Target, DUF503 domain-containing protein from Peptococcus: MTLFYLELQGTLPMAESLKEKRMPLESLKASLKRHYNVSVLEVGDRDKWQVALIGIAGLAGSDAQADRSMDDIINHADLNWPGDIRVQDRIFLL

Starting antibody Fv, with heavy (HC) and light (LC) chains each numbered sequentially: VH: EVQLVESGGGLVQPGGSLRLSCAASEITFSGYAMRWVRQAPGKGLEWVSDITEYGKTYYADSVKGRFSISRDNSKNTMYLQMSDLRAEDTAVYYCARGRSLSRGSIEVWGQGTTVTVSS VL: DIQMTQSPASLSASVGDRVTISCQASQDINYFLNWYQHKPGRAPKLLIFDADRLETGVPSRFSGSGSGTHFTLTISSLQPEDIATYYCLQQFSVLRTFGGGTKVEIK

A model of the two together, with the target as the first chain:
């Protein structure tokens, strides 16, 4: 059993308010929770509208399965985020 | 040493097409963003195109609609399909594989391939 | 587009000198800025990523600083092998843009 943590950074270069950040952020959080067995929180840069720092935690049966799950989650975020997605950290916990 | 190898450059007439390739045998492209950057004679570096780990593509305005970036992770290869080539596309074209903190890998570049657009 | 303005366009310095190169962005790019070294006939080389992080294998005499719109690359003690053109690149926008470059020469 592997506990994993994935930290993603999403850019929104055209956002001009925190409200314009909130819509794509809440949409991504909801779709990740719907498609994957994960917890999702904004974990930093909450006062910046051009950047979202997103923490994602989940469980997998093995380290190999955790890596595949994180790859799938990153792909989902990349396809569904209006800006760019960058992996800040991906780690195994426990 | 890890090294990317570009190929497919050459002399082409205006309005013509070329396909550039970027490959490596000792490193994987799967899970990495890839990039094309060019340098025209006597000029600085110019970003051309990115492709994300999972296939999302971005292009400089100067090439959008004429160039198409793609990747084939099973062949460990990235491509740049160039169409409707113009004199200003004359440059050395470099490919790069982006870094990954989680995989402990660095950004890696090729030595470039030359494209010359001339009648 | 986000415009990146580098200064100076060129400089000459002696071996051992401290060299500082500036990069100015036309809008706030947070810390999404890289520094590259490019020598004629060779591939570009990443020196600094995310404004102030040193890439693996890059000498510690290189450092970066800044955030928002103003960034600097510093070479604490210039060496003969540091003759190159240096470029900043912003990666905040999906439309990436390089600065115009700073050519560094030894006196």
């Amino acid at each position: 059993m592997t506990l994993f943590y994935l930290e993603l950074q999403g850019t929104l270069p055209m956002a001009e308010s925190l409200k314009e950040k909130r819509m794509p952020l809440e949409s991504l959080k909801a779709s990740l929770k719907r498609h994957y067995n994960v917890s999702v929180l904004e974990v930093g840069d909450r006062d910046k509208w051009q950047v979202a720092l997103i923490g994602i935690a989940g469980l997998a049966g093995s380290d190999a399965q955790a890596d595949r799950s994180m790859d799938d989650i990153i792909n989902h975020a990349d396809l569904n985020w209006p800006g760019d997605i960058r992996v800040q950290d991906r780690i195994f916990l426990l | 040493e890890v090294q990317l190898v570009e190929s497919g450059g050459g002399l082409v007439q205006p309005g013509g097409s070329l396909r550039l390739s970027c490959a490596a045998s000792e490193i994987t492209f799967s899970g990495y963003a890839m990039r094309w950057v060019r340098q025209a004679p006597g000029k600085g570096l110019e970003w051309v195109s990115d492709i994300t780990e999972y296939g999302k593509t971005y292009y400089a305005d100067s090439v959008k609609g004429r160039f198409s970036i793609s990747r084939d992770n099973s062949k460990n290869t990235m491509y740049l399909q160039m169409s409707d080539l113009r004199a200003e596309d004359t440059a050395v074209y470099y490919c790069a594989r982006g870094r990954s903190l989680s995989r402990g890998s660095i950004e890696v570049w090729g030595q470039g391939t030359t494209v010359t657009v001339s009648s | 587009d986000i415009q990146m303005t580098q200064s100076p366009a060129s400089l000459s310095a002696s071996v051992g000198d401290r060299v500082t190169i500036s990069c100015q962005a036309s809008q706030d790019i947070n810390y999404f800025l890289n520094w590259y070294q490019h020598k004629p006939g060779r591939a570009p080389k990443l020196l600094i990523f995310d404004a102030d992080r040193l890439e693996t294998g890059v000498p510690s005499r290189f450092s970066g600083s800044g955030s928002g719109t103003h960034f600097t690359l510093t070479i604490s003690s210039l060496q003969p092998e540091d003759i190159a053109t240096y470029y900043c690149l912003q990666q905040f926008s999906v439309l990436r843009t390089f600065g115009g470059g700073t050519k560094v020469e030894i006196k």

All structures and mutation outcomes here are computed predictions, not measurements.

## Round 1

Problem: The starting design is the reference until a variant outranks it. How does HC Lys56 to Arg, in CDR-H2, compare?

Solution: It ranks lower. Lysine hydrogen-bonds to the backbone of target Asp78, whereas the arginine variant cannot be placed reliably. Both are positive, so side-chain shape may matter.

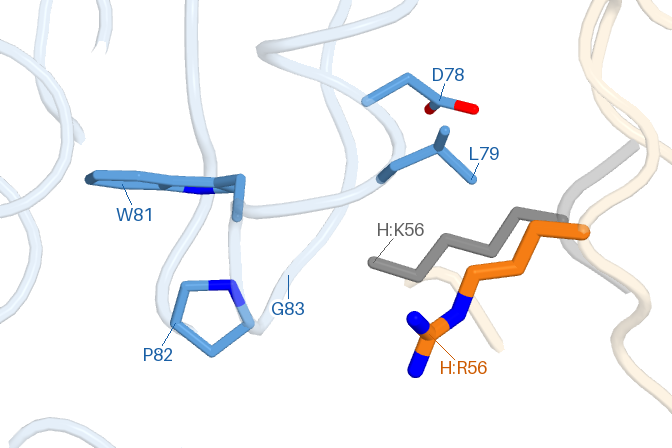
HC Lys56 (gray) to Arg (orange), overlaid on the reference pose near target Asp78, Trp81 and Gly83 (blue). The close-ups each come from a single predicted structure, whose polar contacts are dashed; only those that persist from model to model count as bonds in the text.

## Round 2

Problem: What follows from HC Thr52 to Val, in CDR-H2?

Solution: The variant ranks lower. Threonine rests against target Asp78 and hydrogen-bonds to it. Valine's contacts are uncertain, but it offers similar bulk without a hydroxyl, suggesting that the bond matters.

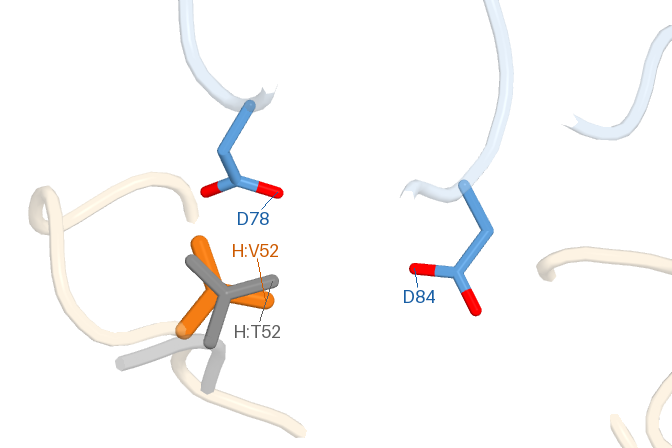
HC Thr52 to Val, overlaid on the reference pose near target Asp78 and Asp84.

## Round 3

Problem: How does LC Arg96 to Lys, in CDR-L3, fare?

Solution: It ranks below the reference. Arginine forms a salt bridge with target Asp84, and no dependable complex emerges with lysine. Arginine's longer reach and forked tip may suit that carboxylate better.

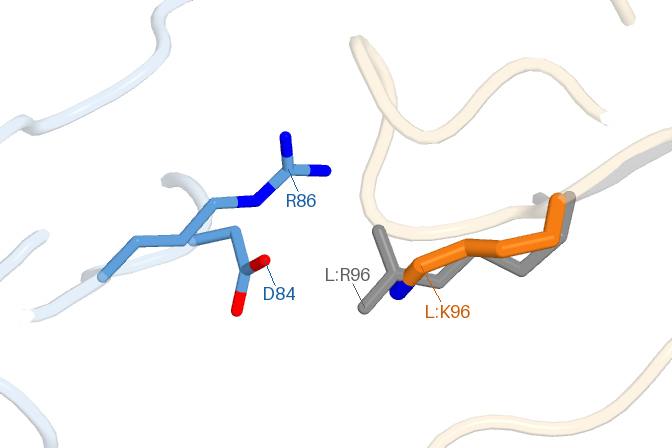
LC Arg96 to Lys, superimposed on the reference beside target Asp84 and Arg86.

## Round 4

Problem: What does LC Phe32 to Asn do in CDR-L1?

Solution: The design ranks lower. The ring lies against target Gln9, Thr11, Val51 and Arg86, all on strands. Small, polar asparagine probably cannot cover this surface, although its placement is unresolved.

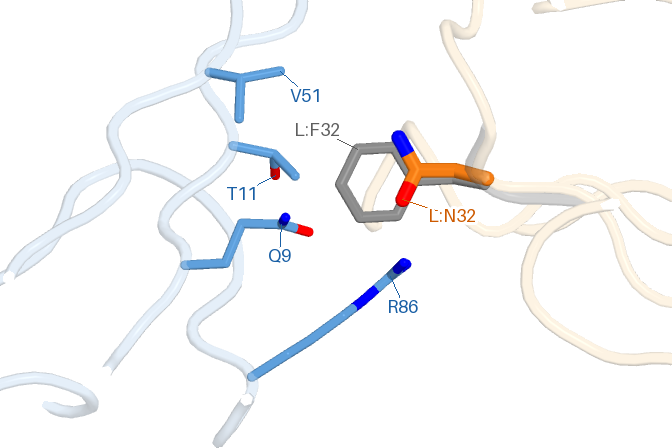
LC Phe32 to Asn, superimposed on the reference beside target Gln9, Thr11, Val51 and Arg86.

## Round 5

Problem: What if LC Phe32 to Ser accompanies LC Phe92 to Thr, in CDR-L3?

Solution: Together they rank lower. Besides the ring covering the strands, this removes one touching target Pro13 and Gln50. The new arrangement is uncertain. Lost nonpolar surface is a plausible cause, but neither mutation is isolated.

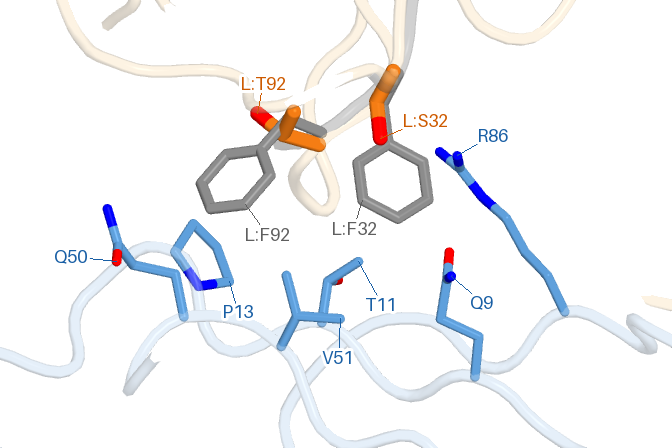
LC Phe32 to Ser and Phe92 to Thr, overlaid on the reference near target Thr11, Pro13, Gln50 and Val51.

## Round 6

Problem: Where does LC Tyr31 to His, in CDR-L1, rank?

Solution: Lower than the reference. Tyrosine both leans on target Gln9 and hydrogen-bonds to it. The shorter histidine may struggle to do both, though the prediction is too unsure to show this.

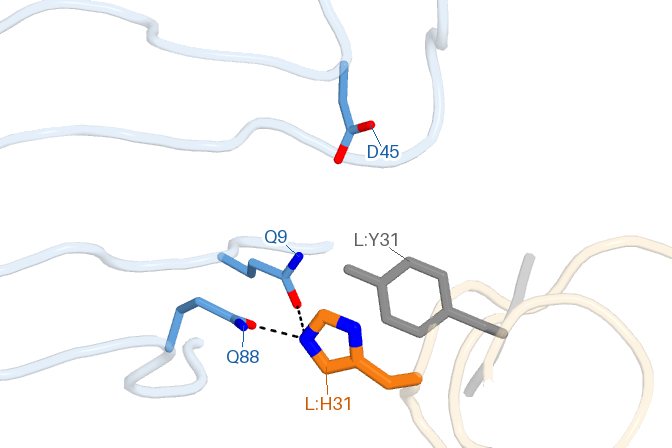
LC Tyr31 to His, with target Gln9, Asp45 and Gln88.

## Round 7

Problem: How do HC Thr52 to Asp and HC Lys56 to Ser fare together?

Solution: The pair ranks lower. Both original residues hydrogen-bond to target Asp78, while their replacements have no trustworthy placement. Adding a negative charge and removing a positive one beside that acid could cause repulsion.

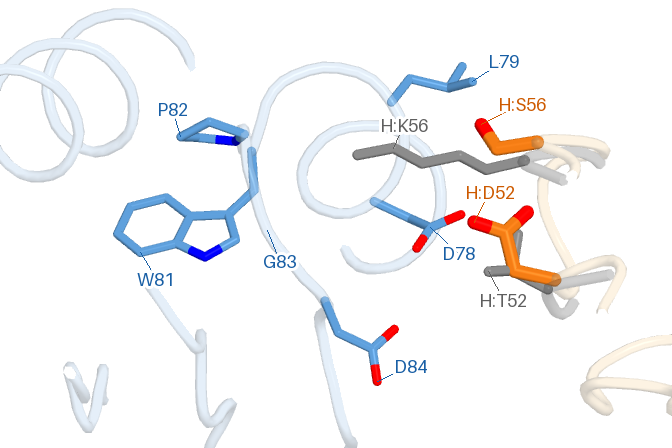
HC Thr52 to Asp and Lys56 to Ser, overlaid on the reference near target Asp78, Gly83 and Asp84.

## Round 8

Problem: What happens with HC Thr52 to Tyr plus LC Arg96 to Lys?

Solution: This combination ranks lower. It alters partners of target Asp78 and Asp84, leaving the docking uncertain. The lysine is unfavorable alone, so tyrosine's share cannot be read from this round.

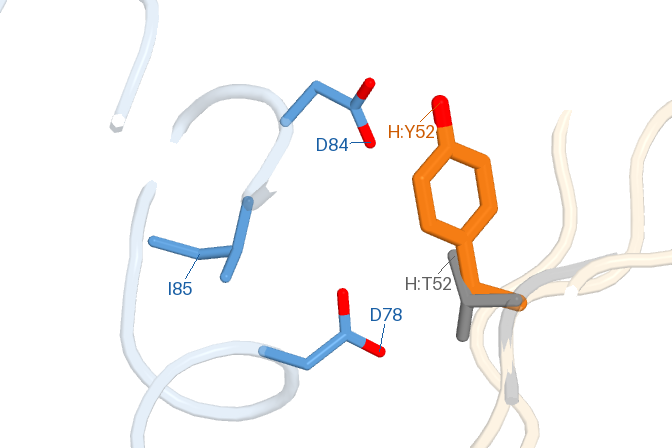
HC Thr52 to Tyr, superimposed on the reference beside target Asp78, Asp84 and Ile85.

## Round 9

Problem: How does HC Glu53 to Ser, in CDR-H2, compare?

Solution: Serine ranks lower. The glutamate has no consistent contact with the target, and the variant yields no reliable complex, so contacts do not explain this result.

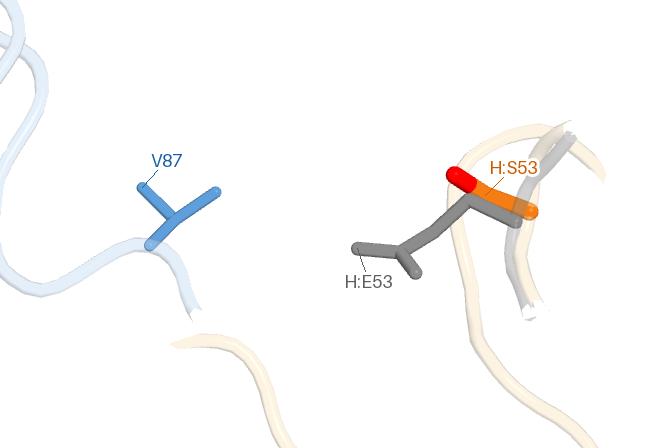
HC Glu53 to Ser, overlaid on the reference near target Val87.

## Round 10

Problem: What does HC Thr52 to Tyr do by itself?

Solution: It ranks lower. Tyrosine keeps a hydroxyl but carries it on a long, rigid side chain, probably a poor fit where threonine meets target Asp78. Its own contacts remain unresolved.

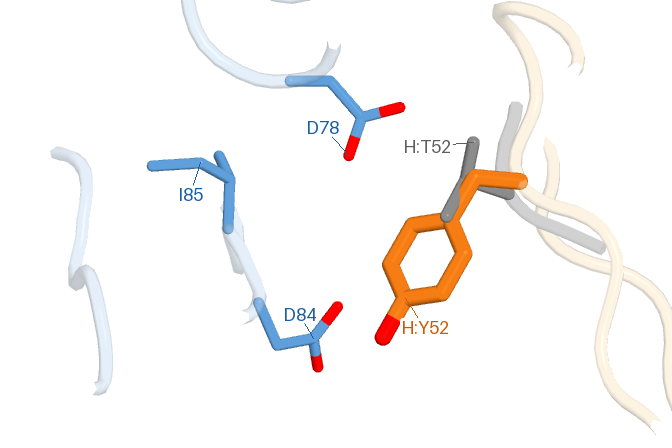
HC Thr52 to Tyr, laid onto the reference pose with target Asp78, Asp84 and Ile85.

## Round 11

Problem: What follows from HC Tyr54 to Ser, in CDR-H2, with LC Gln91 to Glu, in CDR-L3?

Solution: The pair ranks higher and becomes the reference. Tyrosine lies along the target's helical Asp71, Ile74 and Asn75, hydrogen-bonding to the Asp71 backbone. Serine instead meets Asn75, Asp78 and Leu79, and hydrogen-bonds to Asp78.

LC position 91 trades a glancing contact with target Arg86 for one with Asp84, and LC Val94 gains contact with target Gly83. The small serine may let the antibody settle more snugly, but neither mutation can be credited alone.

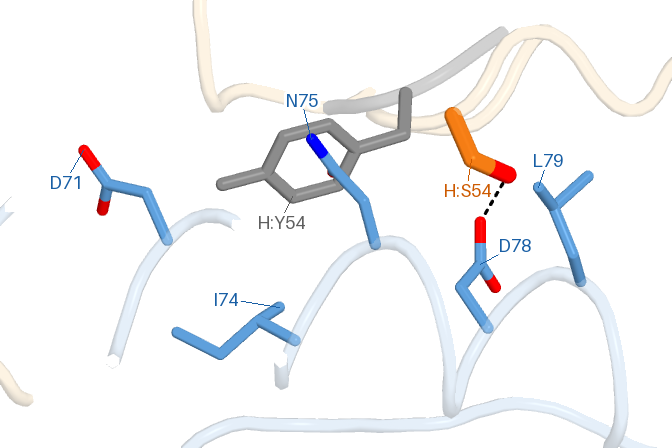
HC Tyr54 to Ser, with target Asp71, Ile74, Asn75, Asp78 and Leu79.

## Round 12

Problem: How does LC Phe92 to Leu compare with this new reference?

Solution: Leucine ranks higher and is kept. It preserves packing against target Pro13 and Gln50 but loses a backbone hydrogen bond to Thr11. Meanwhile, the backbone of LC Asp28 gains one to target Gln50. A nonpolar side chain apparently serves here without being aromatic.

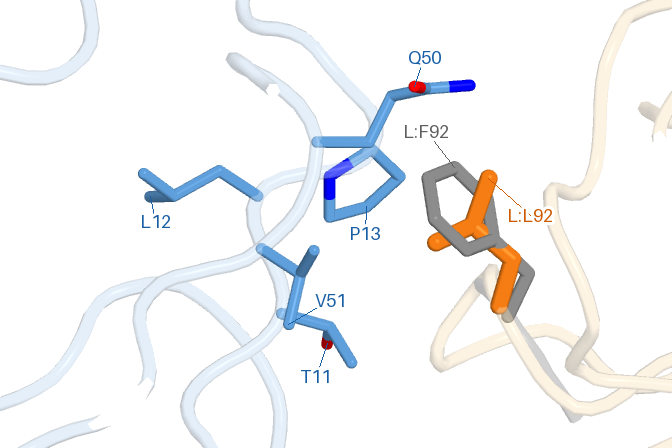
LC Phe92 to Leu, with target Thr11, Pro13 and Gln50.

## Round 13

Problem: What is the effect of HC Thr52 to Gly?

Solution: The variant ranks lower. Glycine only grazes target Asp78, giving up threonine's packing and hydrogen bond. HC Lys56 also loses a bond it makes in the reference to the backbone of target Gly83. Alongside the other replacements, this suggests that position 52 needs a compact hydroxyl side chain.

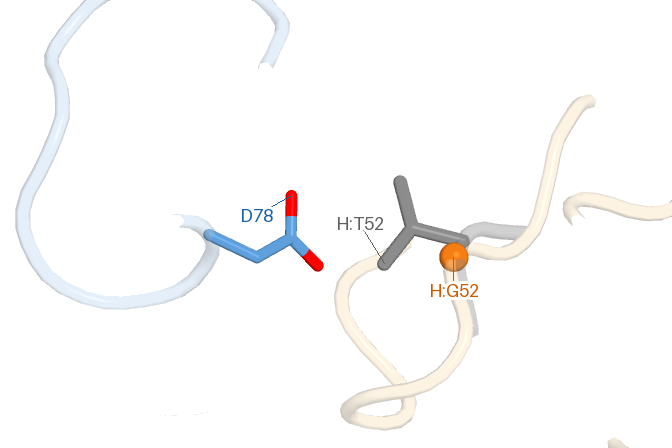
HC Thr52 to Gly, with target Asp78.

## Round 14

Problem: How does LC Asp28 to His, in CDR-L1, fare with LC Leu92 to Ser?

Solution: The design ranks far lower. Both original residues engage target Gln50, and leucine also covers Pro13; the variant has no credible docking. Losing leucine's nonpolar bulk would echo round 5, but histidine could also be responsible.

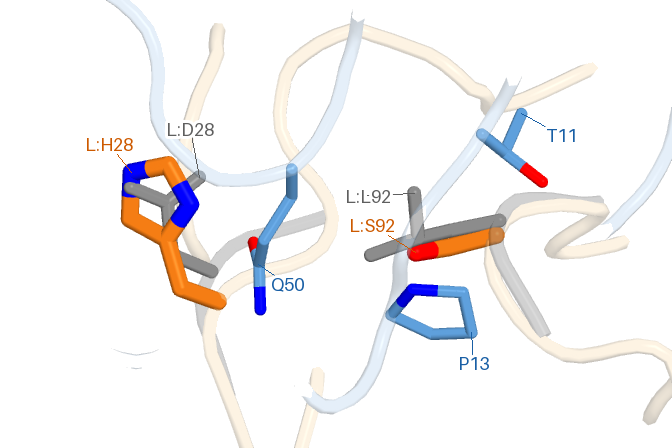
LC Asp28 to His and Leu92 to Ser, with target Thr11, Pro13 and Gln50.

## Round 15

Problem: Where does LC Asn30 to Ile, in CDR-L1, rank?

Solution: Higher, so isoleucine joins the reference. Asparagine merely brushes target Lys48 and Gln50, whereas isoleucine nestles against both and against Val51. This fuller packing, well suited to valine and the carbon stems of the other two, seems to outweigh losing the LC Asp28 backbone bond to target Gln50.

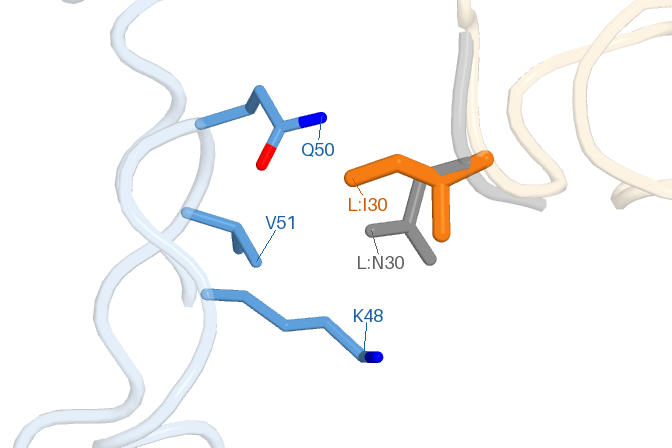
LC Asn30 to Ile, with target Lys48, Gln50 and Val51.

## Round 16

Problem: What happens with HC Tyr58 to Asn, in CDR-H2, and LC Val94 to Leu, in CDR-L3?

Solution: They rank higher, and both are kept. Tyrosine skims target Pro82, Gly83 and Asp84, while asparagine skims only Asp84. Leucine sits against Gly83, as valine does. These small differences neither explain the gain nor show which mutation provides it.

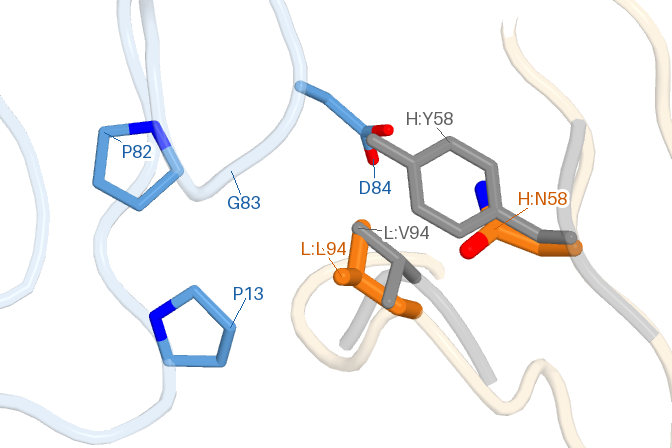
HC Tyr58 to Asn and LC Val94 to Leu, with target Pro13, Pro82, Gly83 and Asp84.

## What the predictions favor

The best design overall comes from round 16: VH: EVQLVESGGGLVQPGGSLRLSCAASEITFSGYAMRWVRQAPGKGLEWVSDITESGKTNYADSVKGRFSISRDNSKNTMYLQMSDLRAEDTAVYYCARGRSLSRGSIEVWGQGTTVTVSS VL: DIQMTQSPASLSASVGDRVTISCQASQDIIYFLNWYQHKPGRAPKLLIFDADRLETGVPSRFSGSGSGTHFTLTISSLQPEDIATYYCLQELSLLRTFGGGTKVEIK

It carries HC Ser54 and Asn58 with LC Ile30, Glu91, Leu92 and Leu94. It ranks far higher than the start, and its interface is predicted with confidence.

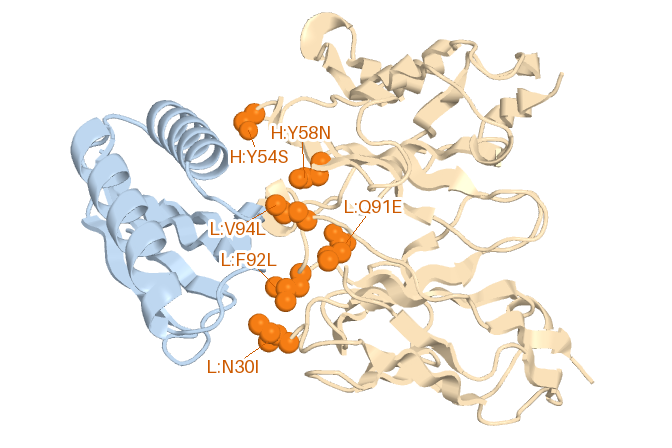
The final complex, with the target pale blue, the binder pale orange and side chains that differ from the start as orange spheres.

Around target Asp78, the predictions favor compact hydrogen-bond donors, HC Thr52 and Ser54, with HC Lys56 reaching the nearby backbone. They also favor opposite charges, pairing LC Arg96 with target Asp84 and LC Asp50 with target Arg86.

Across the target's strands and adjoining loops, they favor aromatic LC Tyr31 and Phe32, and branched nonpolar side chains at LC positions 30, 92 and 94. Support for HC Ser54 and LC Leu94 comes only from paired mutations.

The predictions argue against replacing HC Thr52, swapping lysine and arginine at HC 56 or LC 96, shrinking the CDR-L1 rings and, more tentatively, making LC 92 small and polar. They also favor keeping HC Glu53 over serine, despite its lack of a steady target contact.